Side-chain recognition between a nanobody and an aspartyl protease

The target is an aspartyl protease from Bacillota: MKLELVNRLLEVEMTISYKGKTKIIDKLVIDTGAAHTLISSDIVEEIGIYFENGDPLVSAYGIGGEEYSFRKPVDFIKLGTHEIPEMKLDFGNLDDWGINGLIGLDILMNGKFIIDLEKLELVQNH

The starting nanobody, numbered sequentially along its chain: QVQLVESGGGLVQAGGTLKLSCAASGSISSFLGLAWYRQAPGKQRELVASILLGVSTRYADSVKGRFTISKDNAENTLYLRMNSLKPEDTAVYYCKALEQRDDEFVFYWGQGTQVTVSS

Predicted complex (target, then binder):
């Protein structure tokens, strides 16, 4: 699948399914330095993903107010042809950086992806 | 627990320059995202500048060409260099960080530093 170089970062699209609703999410940055994937909470509200009582929550503190991320299992994610069922993802506010998510090693290693910088492709190696 | 502490604010004449610092108690190289915000009295807090993964920068339209965000991993500090200051830049300035720690993403905010630009 194609990688796009945007503002010095590599971007892809990925499908998320939650309770039978699907969305293709763009502007997802490949981050091999991250163990876990983080998705913009604003972009997924339309498919019913939001914080619910019992979800793990991390709160930020300071004069600027409270900010958090939460963790929730989704039906599946699909990156290229690779599908991961019942994937646990983190959701938080990414508006400051103008992206919709960071794709970490939890997805990249599970799919055994190769990052081809010559062709700007994300390739799955069976 | 990571703490963010802003400094370098103060009173300056219009057209002047200030350099804000945000010192982190943890390693700044481990932060995925860093940002400066500001809040003027009676207004909502607004993004001024941000840097993602150390390379991707963004600026509010009102500060483009005048302000520069940067970081120094050796000094463990985020900077905001503010040139050609205007009275409209008067605000409390906050730094913000996004870190991945072990099995979670964590947001941090500083306490703020006052910048006052006199006409």
């Amino acid at each position: 699948m194609k990688l796009e170089l945007v503002n010095r970062l590599l971007e892809v699209e990925m499908t998320i399914s939650y309770k039978g609703k699907t969305k293709i999410i763009d502007k997802l940055v490949i981050d091999t330095g991250a163990a876990h994937t983080l998705i913009s909470s604003d972009i997924v509200e339309e498919i019913g993903i939001y914080f619910e009582n019992g979800d793990p929550l991390v709160s930020a503190y300071g004069i600027g107010g409270e900010e958090y991320s939460f963790r929730k299992p989704v039906d599946f994610i699909k990156l290229g042809t690779h599908e991961i069922p019942e994937m646990k993802l983190d959701f938080g506010n990414l508006d400051d950086w103008g992206i919709n998510g960071l794709i970490g090693l939890d997805i990249l290693m599970n799919g055994k992806f190769i990052i081809d910088l010559e062709k700007l492709e994300l390739v799955q190696n069976h | 627990q990571v703490q963010l502490v802003e400094s370098g604010g103060g009173l300056v004449q219009a057209g002047g320059t200030l350099k804000l610092s945000c010192a982190a108690s943890g390693s700044i190289s481990s932060f995925l995202g860093l940002a400066w915000y500001r809040q003027a009295p009676g207004k909502q807090r607004e993004l001024v500048a941000s840097i993602l993964l150390g390379v991707s920068t963004r600026y509010a339209d009102s500060v483009k060409g005048r302000f520069t965000i940067s970081k120094d991993n050796a000094e463990n500090t985020l900077y905001l260099r503010m040139n050609s200051l205007k009275p409209e830049d008067t605000a409390v300035y906050y730094c913000k960080a996004l870190e991945q720690r072990d099995d979670e993403f964590v947001f941090y905010w500083g306490q703020g530093t006052q910048v006052t630009v006199s006409s």

All structures and effects described here are computed predictions, and none has been measured.

Round 1. G33K/I51V/L52V/D103V is predicted to weaken binding greatly compared with the starting nanobody, which remains the reference. In CDR2, L52 lies against target L9, W97 and I99, whereas the shorter valine reaches only L9. K33 in CDR1 meets target W97, but binder positions 34 and 51 lose their backbone hydrogen bonds to that residue. In CDR3, V103 gives up the aspartate's hydrogen bond to target H36. Poorer hydrophobic packing may contribute, although the four effects cannot be separated.

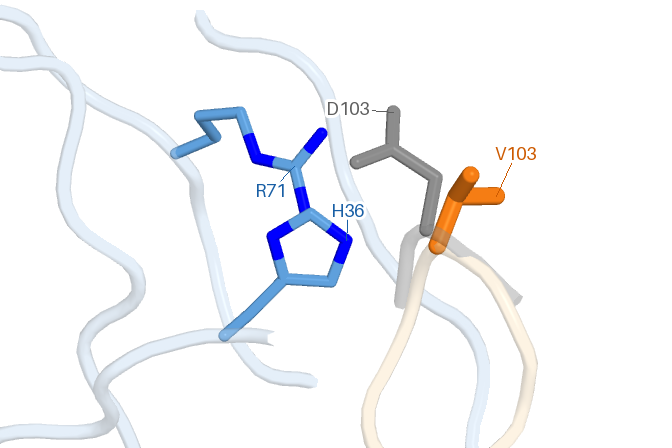
D103V beside target H36 and R71, with the old side chain gray, the new one orange and target residues blue. Here and below, any dashes link polar atoms that lie close in one sampled model; the text counts only contacts that most of the models share.

Round 2. L53F/Y108F leaves predicted binding about the same and is not kept. The larger ring at CDR2 position 53 adds target V29 and L102 to the leucine's contacts with L9 and D31, while CDR3 position 108 stays at the fringe of the interface. Elsewhere, binder R45 loses its hold on target G64. The wider hydrophobic contact brings no net advantage in this pairing.

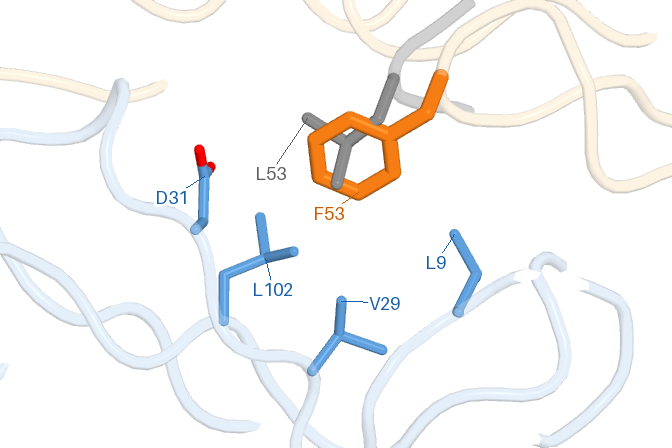
L53F with target L9, V29, D31 and L102.

Round 3. Q100E is predicted to strengthen binding, and the mutant becomes the reference. The CDR3 glutamine rests on target A34 and A35 and hydrogen-bonds to the backbone of A35. Glutamate preserves these contacts and adds a bond to the backbone of target H36. A carboxylate has nearly the shape of an amide but offers two accepting oxygens, which probably suits this stretch of main chain better.

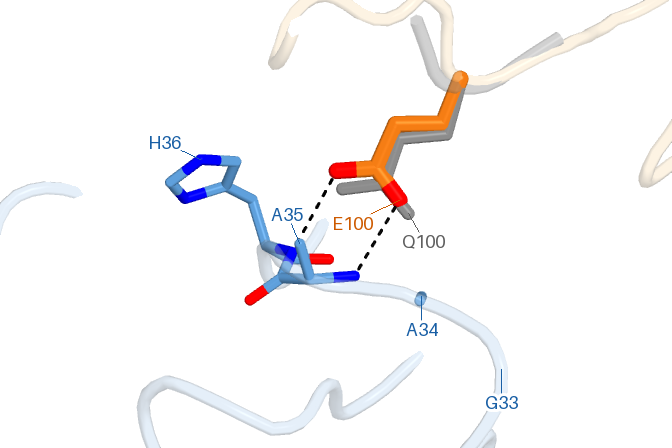
Q100E with target G33, A34, A35 and H36.

Round 4. With L52I/L53H/K96S/F105Y, predicted binding weakens sharply, and the reference stands. Serine at CDR3 position 96 removes the lysine's salt bridges to target E67 and D96, and I52 no longer reaches target W97. Y105, also in CDR3, gains a hydrogen bond to the backbone of target H36 but loses the contacts with T37 and S69. H53 bonds to target D31 while leaving L9. The new polar contacts apparently fail to repay the lost charge pairing and packing.

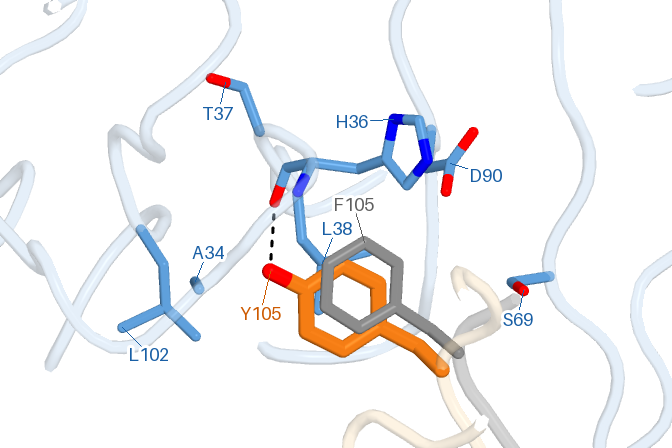
F105Y with target H36, T37, L38, S69, D90 and L102.

Round 5. S56N/Y108G strengthens predicted binding, and both mutations are carried forward. N56 in CDR2 retains the serine's hydrogen bond to the backbone of target N7 and its contact with L9, though other contacts with N7 lapse. Position 108 only grazes the target as either residue, yet binder L4 and E99 now engage target Y61. Glycine may let CDR3 settle differently, but neither mutation is tested alone.

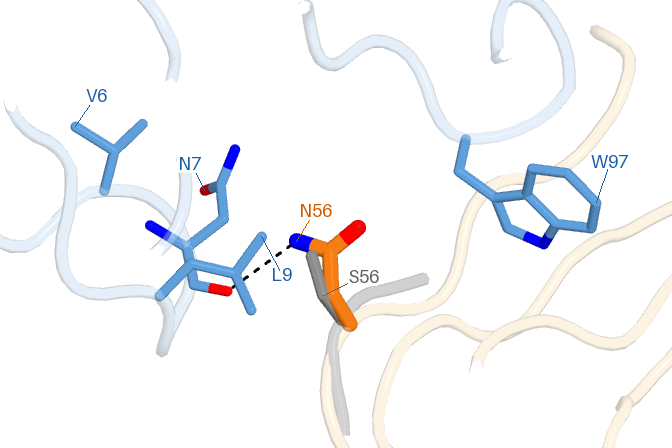
S56N with target V6, N7, L9 and W97.

Round 6. The combination L32K/I51L/E99Q/F107Y is predicted to strengthen binding and gives the new reference. In CDR1, K32 keeps the leucine's contact with target L102, touches A34, and adds a salt bridge to D31 and a hydrogen bond to the G33 backbone. In CDR3, Y107 has a narrower footprint than phenylalanine but stays on target E67 and Y68 and bonds to the N93 backbone. L51 preserves the backbone bond to target W97, while Q99 loses the bond to target Y61. The new polar contacts could explain the gain, but it belongs to the set as a whole.

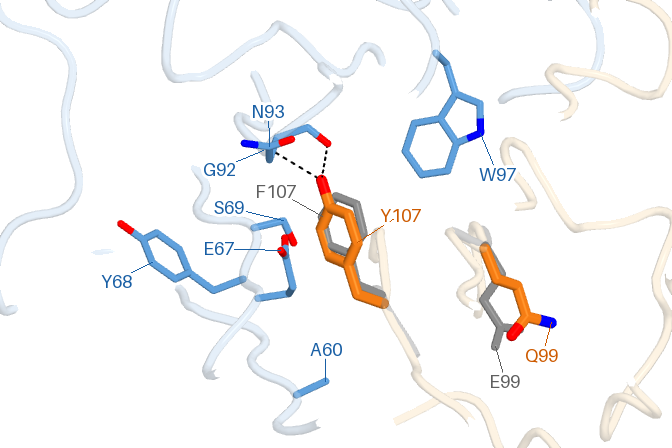
F107Y and E99Q with target A60, E67, Y68, G92, N93 and W97.

Round 7. G33H/D103A makes little difference to predicted binding and is set aside. Where glycine scarcely meets target W97, H33 lies against it and forms a hydrogen bond, while the backbone bonds from binder L34 and L51 disappear. A103 loses contact with target H36 but keeps its main-chain bond to R71, which needs no particular side chain. Either these changes matter little or they offset one another.

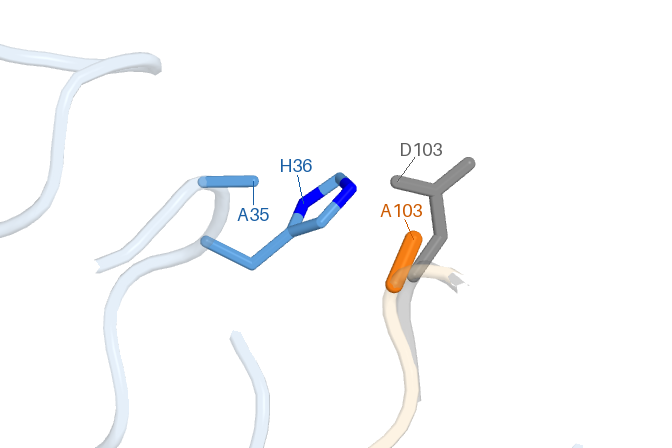
D103A with target A35 and H36.

Round 8. G33I/S50F/E104Y/Y107N is expected to weaken binding substantially and is discarded. I33 and the CDR2 residue F50 both press on target W97, and the bond from S50 to the backbone of target D96 is lost. In CDR3, Y104 leaves target V58, and N107 retains the bond to target N93 without the ring's packing on E67 and Y68. Crowding around target W97 and the missing ring are both plausible causes.

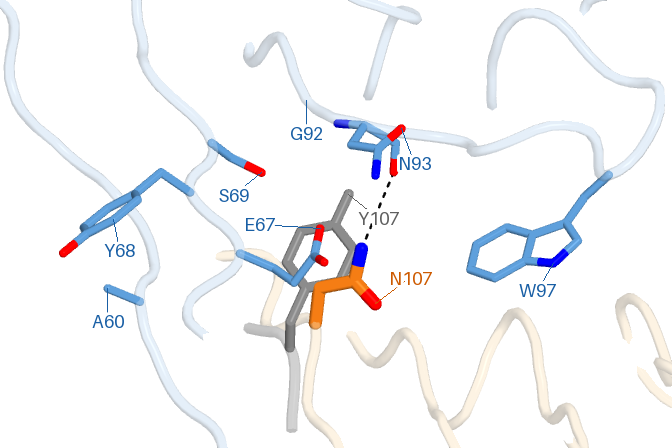
Y107N with target E67, Y68, S69, G92, N93 and W97.

Round 9. For L34F/L51P/E104L/Y107W, the prediction is much weaker binding, so the reference is unchanged. W107 spreads beyond the tyrosine's site onto target L38, S69, G92 and W97, and position 104 shifts from target V58 to L57. F34 in CDR1 and P51 keep their backbone bonds to target W97, but binder L52 leaves target L9 and binder N56 loses its bond to target N7. The extra bulk or the rigid proline may displace CDR2. A larger footprint for one residue need not improve the whole interface.

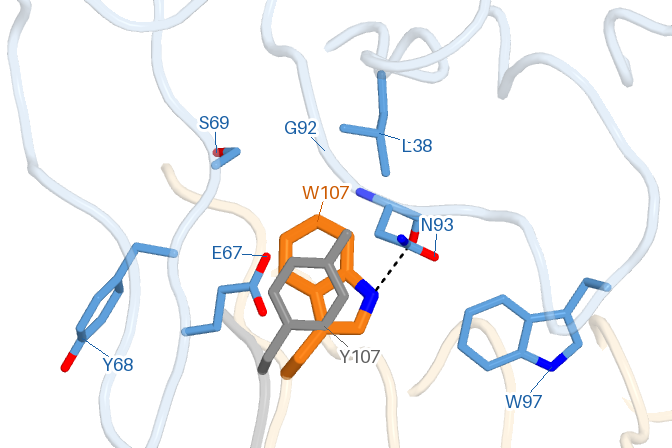
Y107W with target L38, E67, Y68, S69, G92, N93 and W97.

Round 10. L53I/F105L greatly weakens predicted binding and is dropped. F105 fits among target H36, T37, L38 and D90, with a backbone bond to S69, whereas leucine holds only L38. I53 keeps target L9 but loses D31. Both substitutions remain hydrophobic, which suggests that size and shape matter at one or both sites.

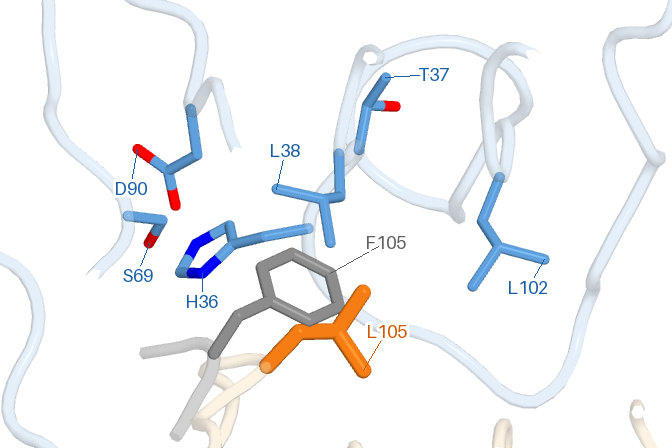
F105L with target H36, T37, L38, S69, D90 and L102.

Round 11. The single mutation L98D is predicted to weaken binding severely and is not retained. This CDR3 leucine lies against target L38 and W97. Aspartate still meets W97, even forming a hydrogen bond, but loses L38 and brings a negative charge close to target D96. The likely costs are lost nonpolar packing, charge repulsion and the removal of water from a carboxylate.

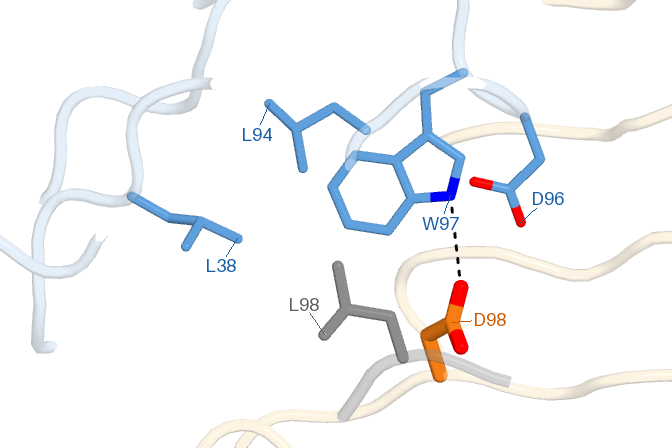
L98D with target L38, L94, D96 and W97.

Round 12. L98Y weakens predicted binding by a wide margin as well, and leucine stays. Tyrosine touches target W97 but not L38. As with aspartate, binder K32 parts from target L102 and binder L34 loses its bond to target W97. Since tyrosine is neutral, repulsion cannot explain both results; a close aliphatic fit between target L38 and W97 seems to be the common requirement.

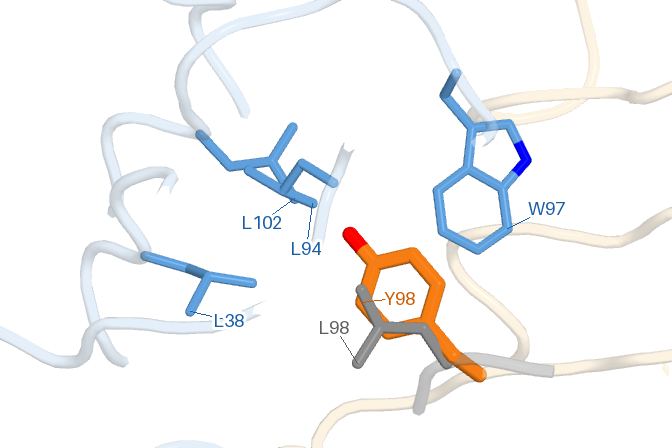
L98Y with target L38, L94, W97 and L102.

Round 13. F105L on its own is predicted to weaken binding greatly, leaving the reference in place. Leucine touches target L38 and S69 but lacks the ring's contacts with H36, T37 and D90 and the backbone bond to S69. This mutation is therefore enough for a loss like that in round 10, without L53I. The site appears to favor a broad, flat phenyl ring.

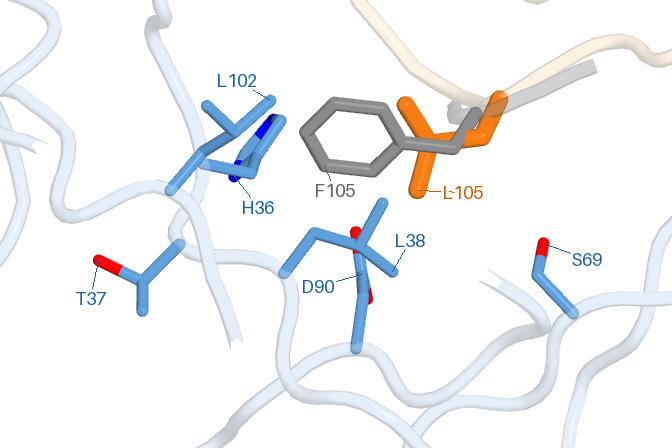
F105L with target H36, T37, L38, S69, D90 and L102.

Round 14. After K32L/N56A, predicted binding is essentially unchanged, and the reference is retained. Restoring L32 removes the salt bridge to target D31 and the bond to G33 while preserving contact with L102. A56 rests on target N7 and L9 without the asparagine's hydrogen bond. These polar contacts may do little more than repay the water they displace, which cautions against crediting K32 for round 6.

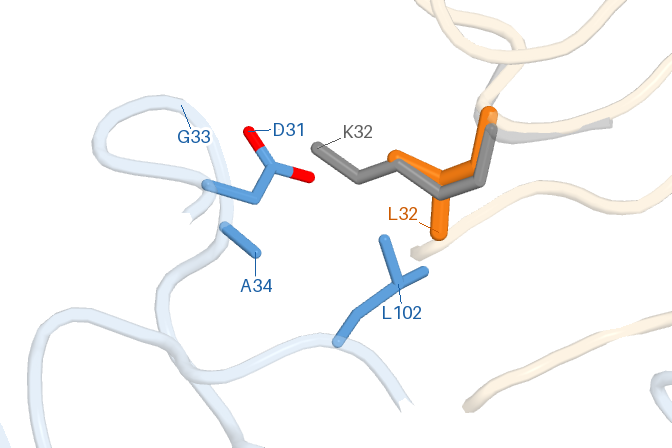
K32L with target D31, G33, A34 and L102.

Round 15. R58H/K96T/E100K/V106A brings a large predicted weakening of binding and is not adopted. H58 in CDR2 loses the arginine's packing on target W97 and G98, and T96 loses the salt bridges to target E67 and D96. K100 reverses the charge and gives up the bonds to the backbone of target A35 and H36. A106 in CDR3 no longer reaches target V58. Every mutation removes a contact, so none can be singled out.

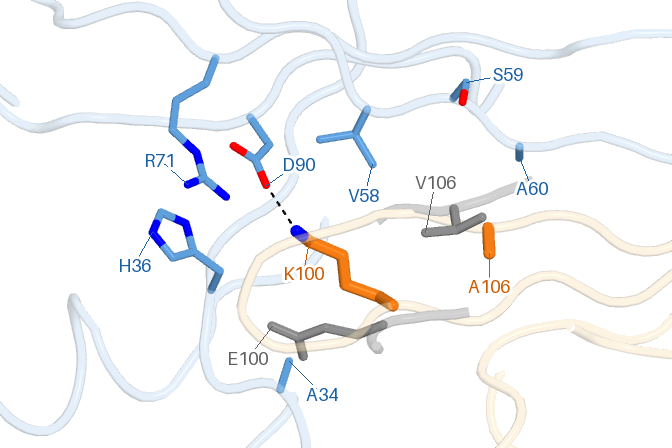
E100K and V106A with target A34, H36, V58, S59, A60 and D90.

Round 16. N56A alone has no appreciable effect on predicted binding, and the reference keeps asparagine. Alanine cannot make the side-chain hydrogen bond to the backbone of target N7, but it lies against N7 and L9. In agreement with round 14, that bond appears dispensable.

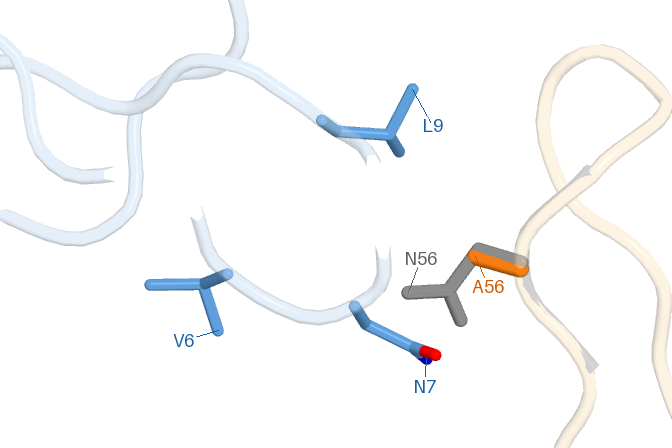
N56A with target V6, N7 and L9.

Round 17. L52S is predicted to weaken binding and is not carried forward. Serine keeps contact with target W97 but falls short of L9 and I99, and the neighboring binder L51 loses its backbone bond to target W97. A small polar side chain probably leaves this hydrophobic patch underfilled.

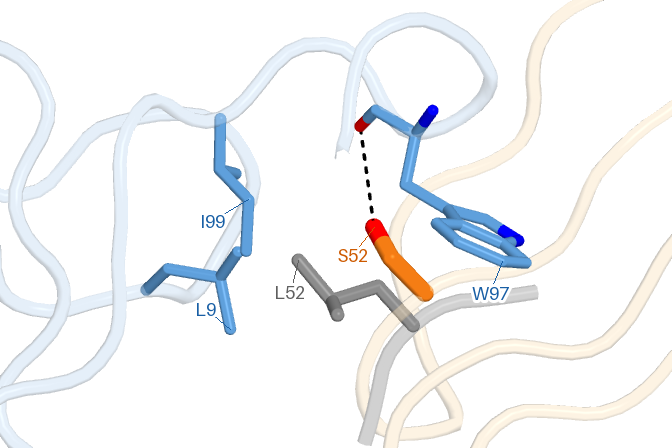
L52S with target L9, W97 and I99.

Round 18. With L52R, binding is predicted to weaken sharply, and the reference holds. Arginine touches target L9, W97 and I99 just as leucine does, so its contact partners do not explain the result. As with serine, binder L51 loses its bond to target W97 and binder L53 leaves target D31. Placing a bulky charged group among nonpolar residues plausibly costs more than leaving the space partly empty.

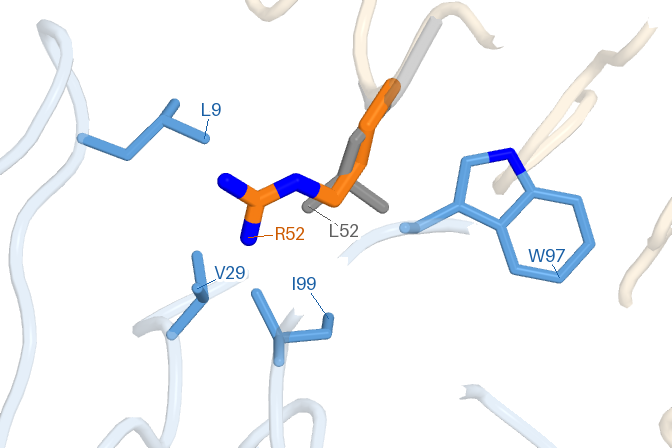
L52R with target L9, V29, W97 and I99.

The best design is the reference from round 6, which carries L32K/I51L/S56N/E99Q/Q100E/F107Y/Y108G. Its interface is modelled with confidence, and it is predicted to bind far more strongly than the starting nanobody.

Its sequence: QVQLVESGGGLVQAGGTLKLSCAASGSISSFKGLAWYRQAPGKQRELVASLLLGVNTRYADSVKGRFTISKDNAENTLYLRMNSLKPEDTAVYYCKALQERDDEFVYGWGQGTQVTVSS

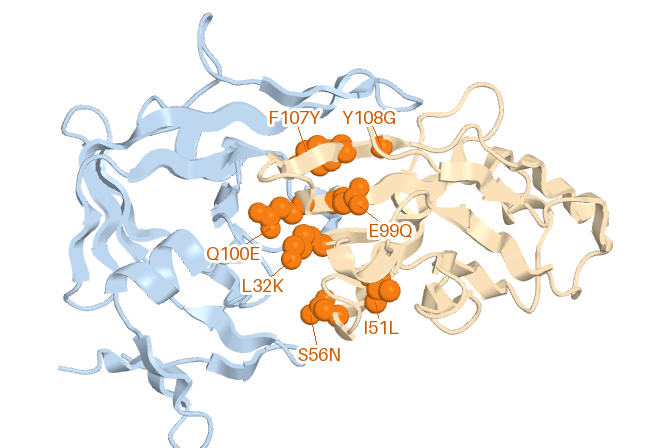
The final complex, with the target pale blue, the binder pale orange and side chains that differ from the start as orange spheres.

Against this target, the predictions favor well-fitted hydrophobic side chains at three binder positions, each supported by single mutations. Leucine at 52 covers target L9, W97 and I99; leucine at 98 spans target L38 and W97; and phenylalanine at 105 lies across target H36, T37, L38 and D90. The clearest polar preference is glutamate at 100, facing the backbone of target A35 and H36.

Lysine at 96, paired with target E67 and D96, and tyrosine at 107, bonded to the backbone of target N93, also appear favorable, though the evidence comes only from combined mutations. The same caution applies to glycine at 108. Position 56 tolerates alanine, and positions 32 and 103 show some latitude in the pairs tested.

The predictions argue against a small polar or a charged residue at 52, an acid or a bulky aromatic at 98, and trading the ring at 105 for leucine. They favor preserving these fitted contacts over adding hydrogen bonds or bulk at their expense.